# Interface edits in a minibinder designed against RuvC

The target was the bacterial crossover junction endodeoxyribonuclease RuvC.

Target sequence: MKALGVDPGSVVTGYGVVEGAGQKLTHVTSGFLKVGNRPSFPERLGAIYQGLSKIIREYTPEVMAIESLFFSKNVKSAILLGHARGVAILAGVNAGLEVYEYSPLEIKQSVVGYGRADKGQVQEMIRILLSLRETPESNMADALAVAVCHLNTAGSIARIERKESGYRL

Starting binder sequence: MSKKEEEEEKLKRMLEDELKSLKRAMEALKEVKPGDKEAVNEAIEAFAKAIKMLFDIEKFEEEMKQ

In silico complex, binder last:
Amino acid sequence: MKALGVDPGSVVTGYGVVEGAGQKLTHVTSGFLKVGNRPSFPERLGAIYQGLSKIIREYTPEVMAIESLFFSKNVKSAILLGHARGVAILAGVNAGLEVYEYSPLEIKQSVVGYGRADKGQVQEMIRILLSLRETPESNMADALAVAVCHLNTAGSIARIERKESGYRL
Amino acid sequence: MSKKEEEEEKLKRMLEDELKSLKRAMEALKEVKPGDKEAVNEAIEAFAKAIKMLFDIEKFEEEMKQ
């Protein structure tokens, strides 16, 4: 299964594609979309949508994984992040992907084994799990982390469903 | 009430309406299943509306800075 992880941001949006086969995780691609240099916010949203749509066409992931919830005491920041997140999800949905959401706690627990892991611990574990030469940039690491979280979760769900699928009416 | 206070109150209402519109758009996305073109189109329309409202807020803020 190939999963596309997205770390949405109104200035920088991170992405990562990871393939899972059994317990093996393989890095396919990762990077970021720098959109903060666009003249207007609607143009930034268009760039996120087009950039993610291009990645989906090129790497053909089966699912999108994205971090759930954004919150901020600043209403304007919450709106901007919510829009960036919304167009990222829309790019996946319009391409026919199933979209899964994960909390920061779920991601950290899946990748590091502890919900209280710091960003550096997540980044280093992603490097190790995906056999990368260098620790990935923060936005890429966060995107790769949510993709890994999904692949770990989907493996567990598939095992549970096999046990229960033997019971049918 | 001063003109500045009226403009600030209008901006607050516009931001609150934008949050409601964005919330509706996100809820529409939760209803989408792969291959459901009608649900996808509804989600696109909801986001287009929320983006238009955000654009109107940006224009209003620029006018306030004159």

All structures and outcomes below came from computational prediction, and none was measured in a laboratory.

Step 1. The binder edits L22R/F47W replaced a leucine lying against target I79, G82 and H83 and a phenylalanine resting on target G86. When they were introduced into the starting design, predicted binding declined sharply, and that design remained the baseline. The variant could not be placed reliably on the target. Glycines leave shallow hollows in a helix surface, which may not have accommodated a charged arginine or a larger ring, although the two effects were not separated.

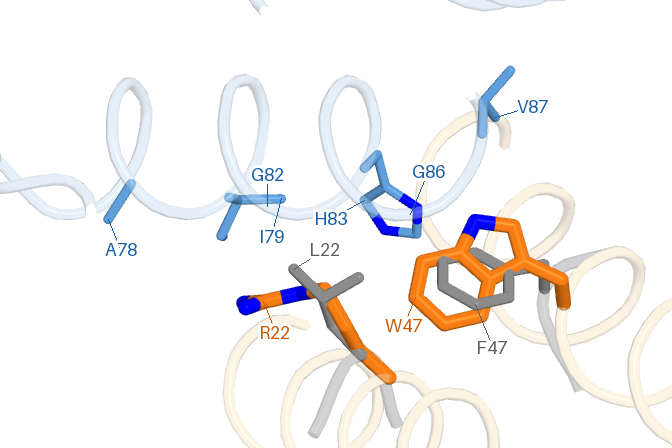
L22R/F47W near target I79, G82, H83 and G86, with old side chains in gray, new ones in orange and target residues in blue. In every panel, a dashed line is a polar contact in that particular model; a bond that most other predictions lack is treated as absent in the text.

Step 2. L15R/F55Y/D56P changed binder L15, which touched target I79, F55, which touched target P42, and D56, which had no lasting contact. In this variant, predicted recognition of the target was better, and it became the baseline. R15 lay against target I79 and K76, despite sharing the lysine's charge, while Y55 stayed on target P42 and P56 remained free of the target. Binder E18, L19 and K23 gained packing on target H83, A78 and F71, respectively, and binder E61 lost its salt bridge to target K76. Closer seating of the binder's first helix may have helped, but no single edit could be credited.

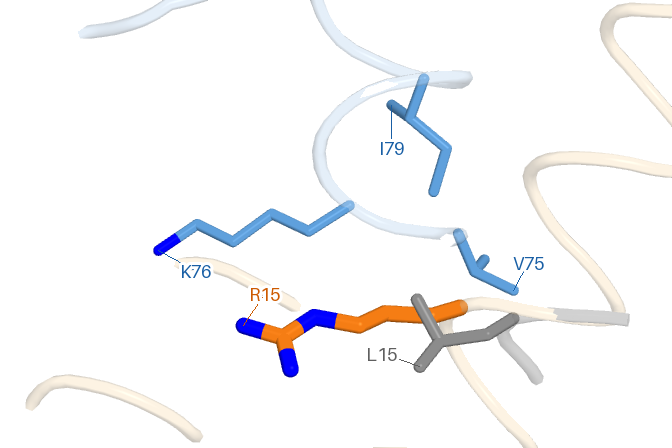
L15R near target V75, K76 and I79.

Step 3. E16R/L19W altered binder E16, which only grazed target V75, and L19, which nestled among target V75, A78 and I79. Carrying these edits, the modelled complex appeared far less stable than the baseline, and they were dropped. No dependable binding arrangement emerged. Tryptophan may have been too bulky for a patch that fitted leucine, though R16 could also have contributed.

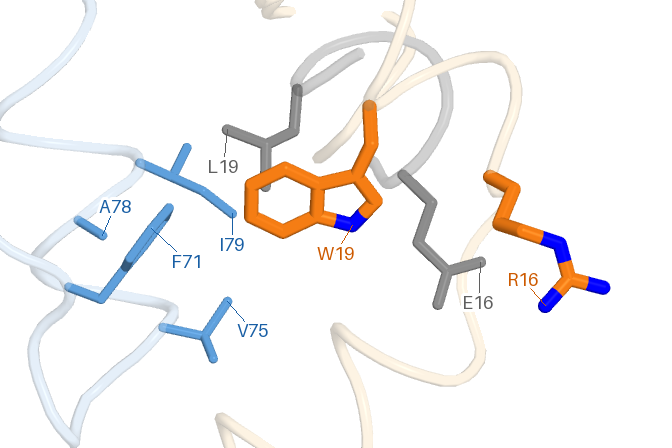
E16R/L19W near target F71, V75, A78 and I79.

Step 4. R15Y/F47L/K59R replaced the binder's arginine beside target K76 and I79, its phenylalanine on target G86, and a lysine with no persistent contact. In the prediction, the combination appeared to compromise binding, so the baseline stood. Y15 kept both neighbors without the charge repulsion, L47 reached target G86, V87 and L90, and R59 made no regular contact. Binder E61 regained its salt bridge and L29 picked up target G86, but L29 lost target V93 and binder L19 lost target A78. These mixed changes did not clearly explain the decline.

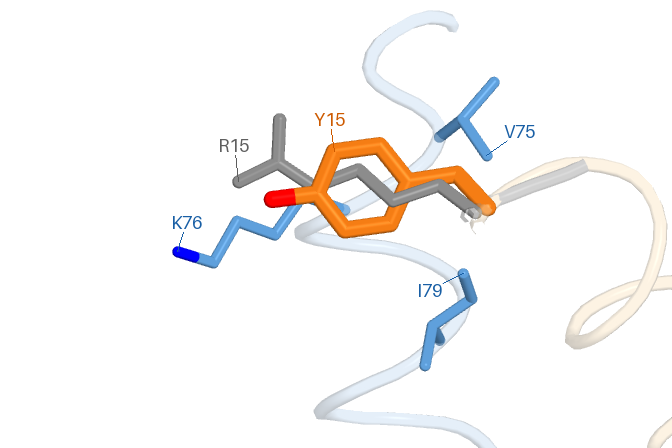
R15Y near target V75, K76 and I79.

Step 5. L54F/Y55L/E58Q changed a cluster on the binder's second helix. L54 had packed against target F41, P42 and H83, Y55 had covered target P42, and E58 had hydrogen-bonded to the backbone of target F41. With these edits, predicted binding fell steeply, and they were not kept. The variant's position on the target was uncertain. Crowding by F54, loss of the ring over the proline, or a weaker hydrogen bond from neutral Q58 could each have been responsible.

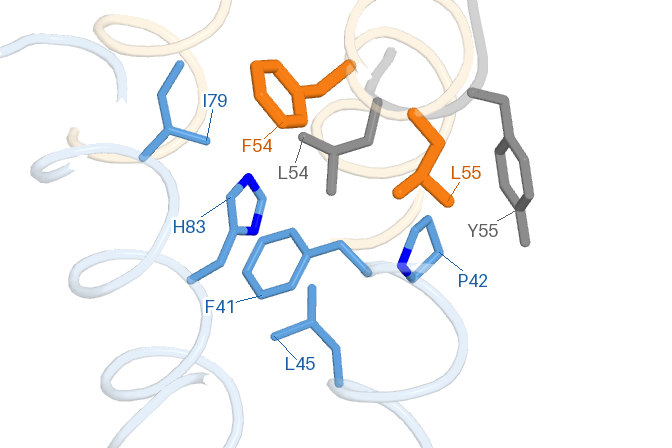
L54F/Y55L, overlaid on the baseline pose, near target F41, P42, L45 and H83.

Step 6. E18K/L19I affected binder E18, which packed on target I79 and H83 and hydrogen-bonded to the histidine, and L19, which contacted target V75, A78 and I79. Predicted recognition was much poorer, leaving the baseline unchanged. The model gave no trustworthy placement. Lysine reverses the charge and cannot accept a hydrogen bond, while isoleucine branches closer to the backbone than leucine, so either could have disturbed the fit around target I79.

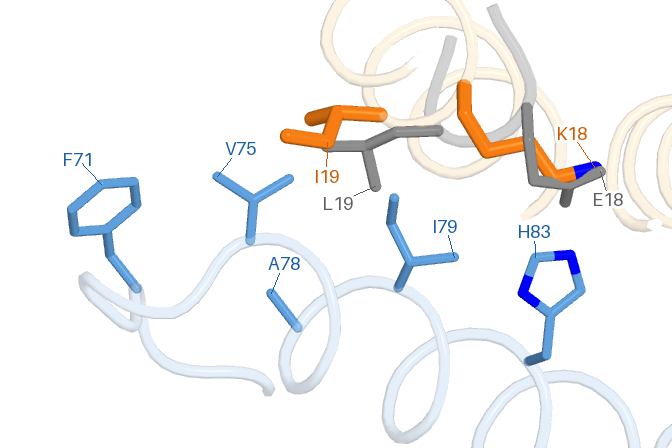
E18K/L19I near target V75, A78, I79 and H83.

Step 7. E18N/I44P/F47L replaced the binder's glutamate at target I79 and H83, its isoleucine on target L90 and its phenylalanine on target G86. The modelled complex appeared much less stable than the baseline, and the variant was discarded. Its contacts could not be assigned with confidence. Proline may have distorted the binder's second helix, and asparagine may have fallen short of target H83.

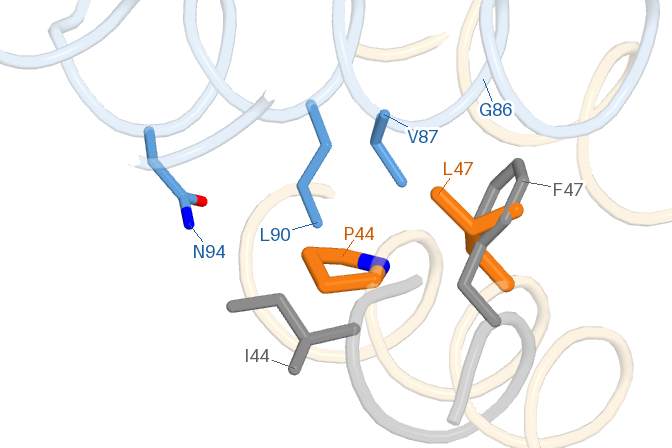
I44P/F47L near target G86, V87, L90 and N94.

Step 8. E16M/A43G/E61D changed binder residues that only brushed target V75, L90 and K76, respectively. According to the prediction, the edits severely compromised binding, and they were rejected. No reliable complex was obtained, which such marginal contacts did not explain. Glycine and aspartate both favor helices less than the residues they replaced, so the cost may have arisen in the binder's own fold.

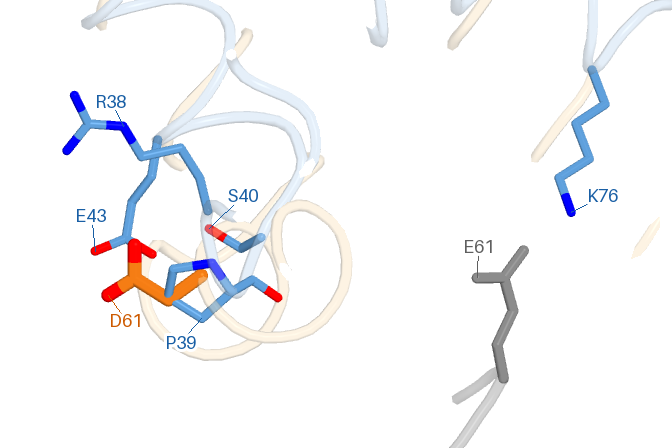
E61D, overlaid on the baseline pose, near target S40, E43 and K76.

Step 9. E18N alone replaced the binder glutamate that lay on target I79 and hydrogen-bonded to target H83. When it was introduced, predicted binding declined sharply, and the baseline was retained. The binder had no well-defined position. The shorter, uncharged side chain probably could not reproduce the glutamate's contacts. This edit could by itself have accounted for step 7, leaving the effects of I44P and F47L there unresolved.

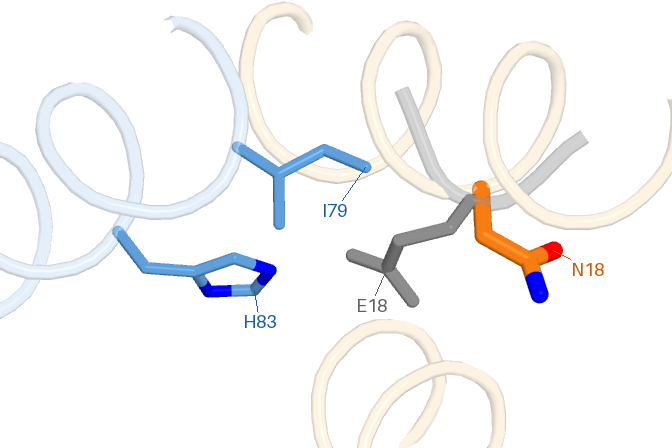
E18N, overlaid on the baseline pose, near target I79 and H83.

Step 10. L19Y/L29Y/L54I replaced binder leucines in separate patches: L19 on target V75, A78 and I79, L29 on target I89, L90 and V93, and L54 on target F41, P42 and H83. Predicted recognition was far poorer, and none of the edits was kept. The docking was too uncertain to interpret. Tyrosine adds bulk and a polar hydroxyl, and isoleucine shifts the branch point, so the shape of any of these nonpolar contacts may have been spoiled.

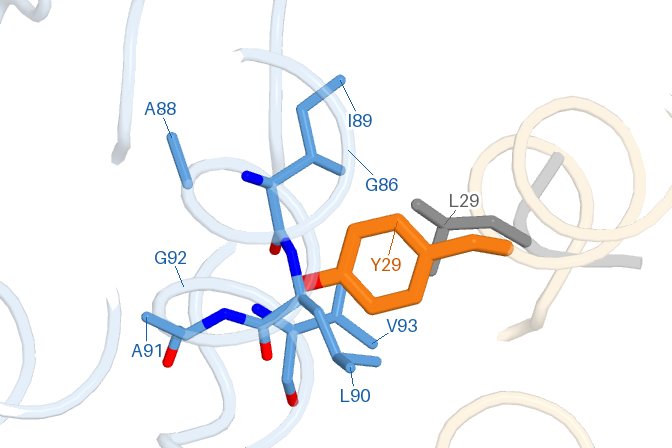
L29Y, overlaid on the baseline pose, near target G86, I89, L90 and V93.

Step 11. M26A shortened a binder methionine that touched target L69 in the baseline. Carrying this edit, the modelled complex appeared far less stable, so methionine stayed. No convincing bound arrangement was found. Alanine probably left a gap where the long, flexible side chain had reached the target.

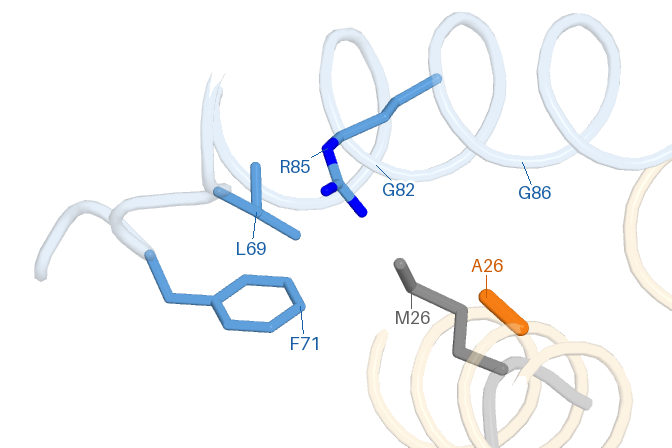
M26A, overlaid on the baseline pose, near target L69, G82, R85 and G86.

Step 12. E18Q exchanged the binder's acid beside target I79 and H83 for an amide of similar size. In the prediction, it strongly compromised binding and was set aside. Q18 still hydrogen-bonded to target H83 but no longer packed on it or on I79. Binder L19 lost target V75 and A78, and binder L22 lost target I79, although binder F47 gained target L90. Length and a hydrogen bond were thus insufficient. Together with E18N, this suggested that the negative charge helped seat the first helix.

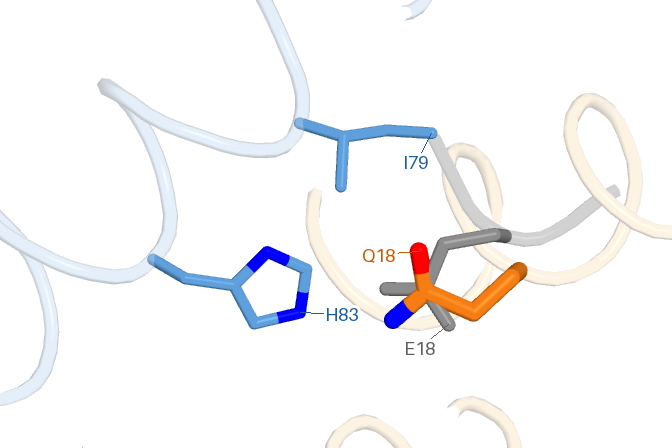
E18Q near target I79 and H83.

Step 13. L29S/E58L replaced the binder's leucine on target I89, L90 and V93 and its glutamate bonded to the backbone of target F41. With both introduced, predicted binding dropped steeply, and the baseline was kept. The model did not settle on a credible placement. Serine offers little to a hydrophobic patch and a leucine side chain cannot form a hydrogen bond, so either end of the interface may have loosened.

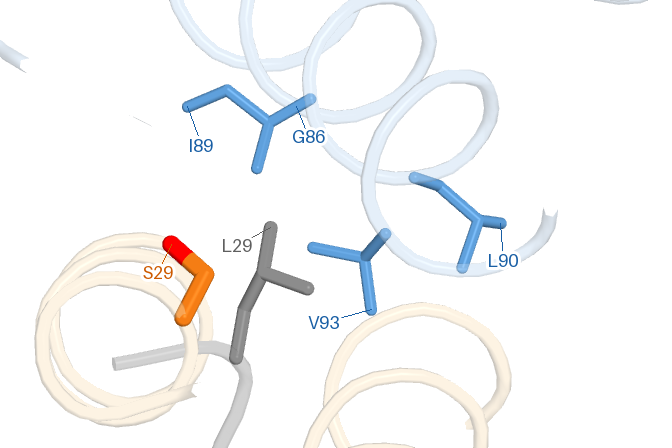
L29S near target G86, I89, L90 and V93.

Step 14. I44K replaced the binder isoleucine that rested on target L90. In this variant, predicted recognition was better, and it became the baseline. K44 kept the contact with target L90 and also packed against and hydrogen-bonded to target N94, while binder L29 gained target G86. Lysine probably suited this boundary because its carbon chain could cover the leucine while its amino group reached polar surroundings.

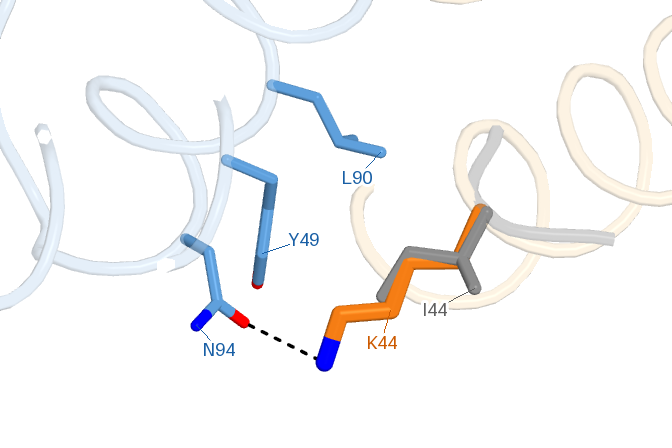
I44K near target Y49, L90 and N94.

Step 15. R15Q/K44E/I51W changed binder R15, next to target I79 and K76, K44, on target L90 and N94, and I51, on target P42 and L45. The modelled complex appeared less stable than the baseline, and the edits were dropped. Q15 stayed on target I79, and E44 kept target L90 and the hydrogen bond but lost packing on N94. W51 retained both of its neighbors, added target G46 and hydrogen-bonded to the backbone of target P42. Binder E61 recovered its salt bridge, whereas binder L29 lost target G86. The cause was unclear, but as in step 4, a variant without the like-charge pairing at target K76 fared worse.

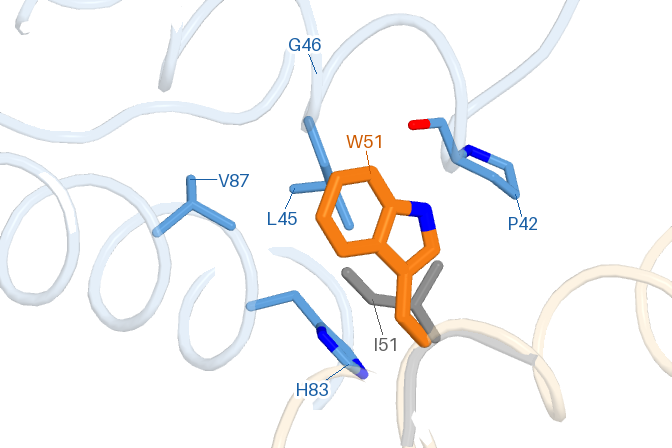
I51W near target P42, L45 and G46.

Step 16. R15E/L54N reversed the binder's charge beside target K76 and I79 and made the side chain on target F41, P42 and H83 polar. According to the prediction, the pair greatly compromised binding, and it was rejected. No reliable position was found for the binder. Loss of the leucine's hydrophobic packing may have outweighed any attraction to target K76, although R15E was not tested alone.

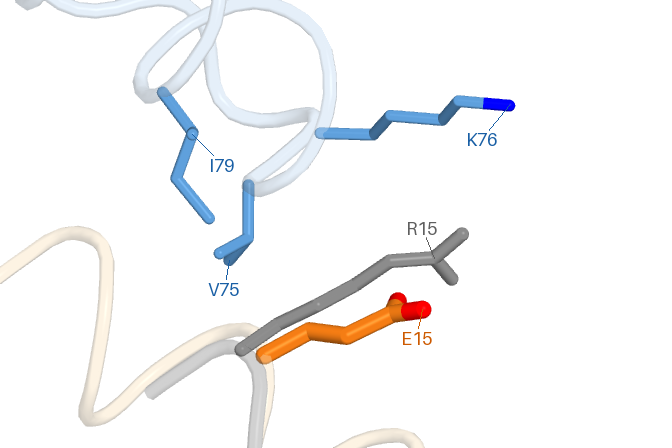
R15E, overlaid on the baseline pose, near target V75, K76 and I79.

Step 17. E16Q/F47L changed binder E16, in glancing contact with target V75, and F47, which lay on target G86 and L90. When they were introduced, predicted binding improved, and the variant became the baseline. Q16 made no lasting contact, while L47 touched target V87 as well as G86 and L90. Binder M26 gained target R85, and binder K44 lost its hydrogen bond to target N94, which was evidently dispensable here. Leucine may have fitted the hollow better than a flat ring. However, it made the same contacts in the poorer variant of step 4, so the gain could not be assigned to F47L alone.

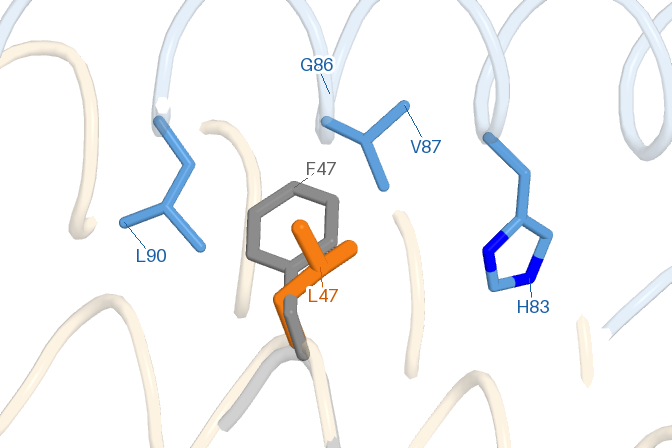
F47L near target H83, G86, V87 and L90.

Step 18. A39S/E42K/I51T altered binder A39 and E42, neither in regular contact with the target, and I51, which packed on target P42 and L45. Predicted recognition was poorer, and the baseline was retained. S39 and K42 stayed clear of the target, T51 lost target L45, and binder E18 lost its packing on target H83. The smaller, more polar threonine probably underfilled the site, though the other edits may have contributed.

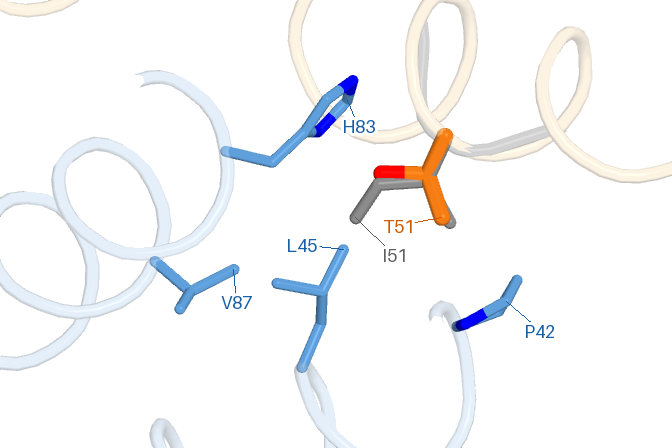
I51T near target P42, L45, H83 and V87.

The best design overall came from step 17 and carried L15R/E16Q/I44K/F47L/F55Y/D56P. Its interface was modelled with confidence, and its predicted binding was far better than that of the starting design.

Final binder sequence: MSKKEEEEEKLKRMRQDELKSLKRAMEALKEVKPGDKEAVNEAKEALAKAIKMLYPIEKFEEEMKQ

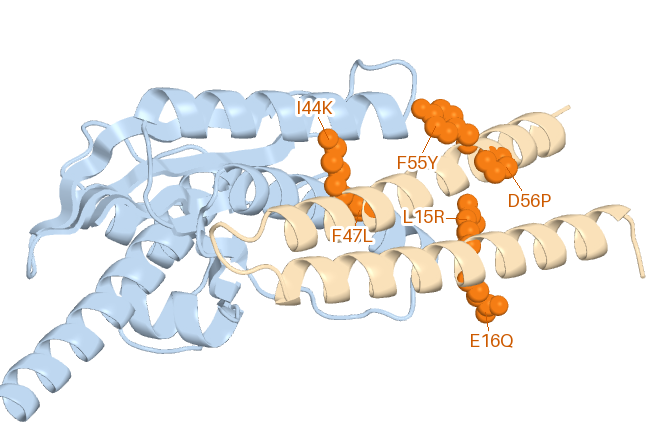
The final complex, with the target in pale blue, the binder in pale orange and side chains that differ from the start as orange spheres.

The predictions favored closely fitted nonpolar side chains along the target helix running from V75 to N94. Binder L19 and L22 covered the area around target I79, M26 lay over target R85 and G86, and L29 and L47 shared target G86 and L90. Binder I51, L54 and Y55 covered the neighboring patch at target F41, P42 and L45. Among polar residues, the clearest preference was for glutamate at binder position 18, facing target H83. Lysine was favored over isoleucine at binder position 44, beside target L90 and N94. Binder R15 near target K76 and E58 at the backbone of target F41 were also retained, though neither was tested alone.

The predictions argued most directly against neutralizing binder E18 or truncating M26. Combined edits also cautioned against larger aromatics at binder positions 19, 29, 47, 51 and 54, polar replacements at 22, 29, 51 and 54, and glycine at 43. An added hydrogen bond or salt bridge did not reliably improve predicted binding, which appeared to depend more on preserving the close fit against the target.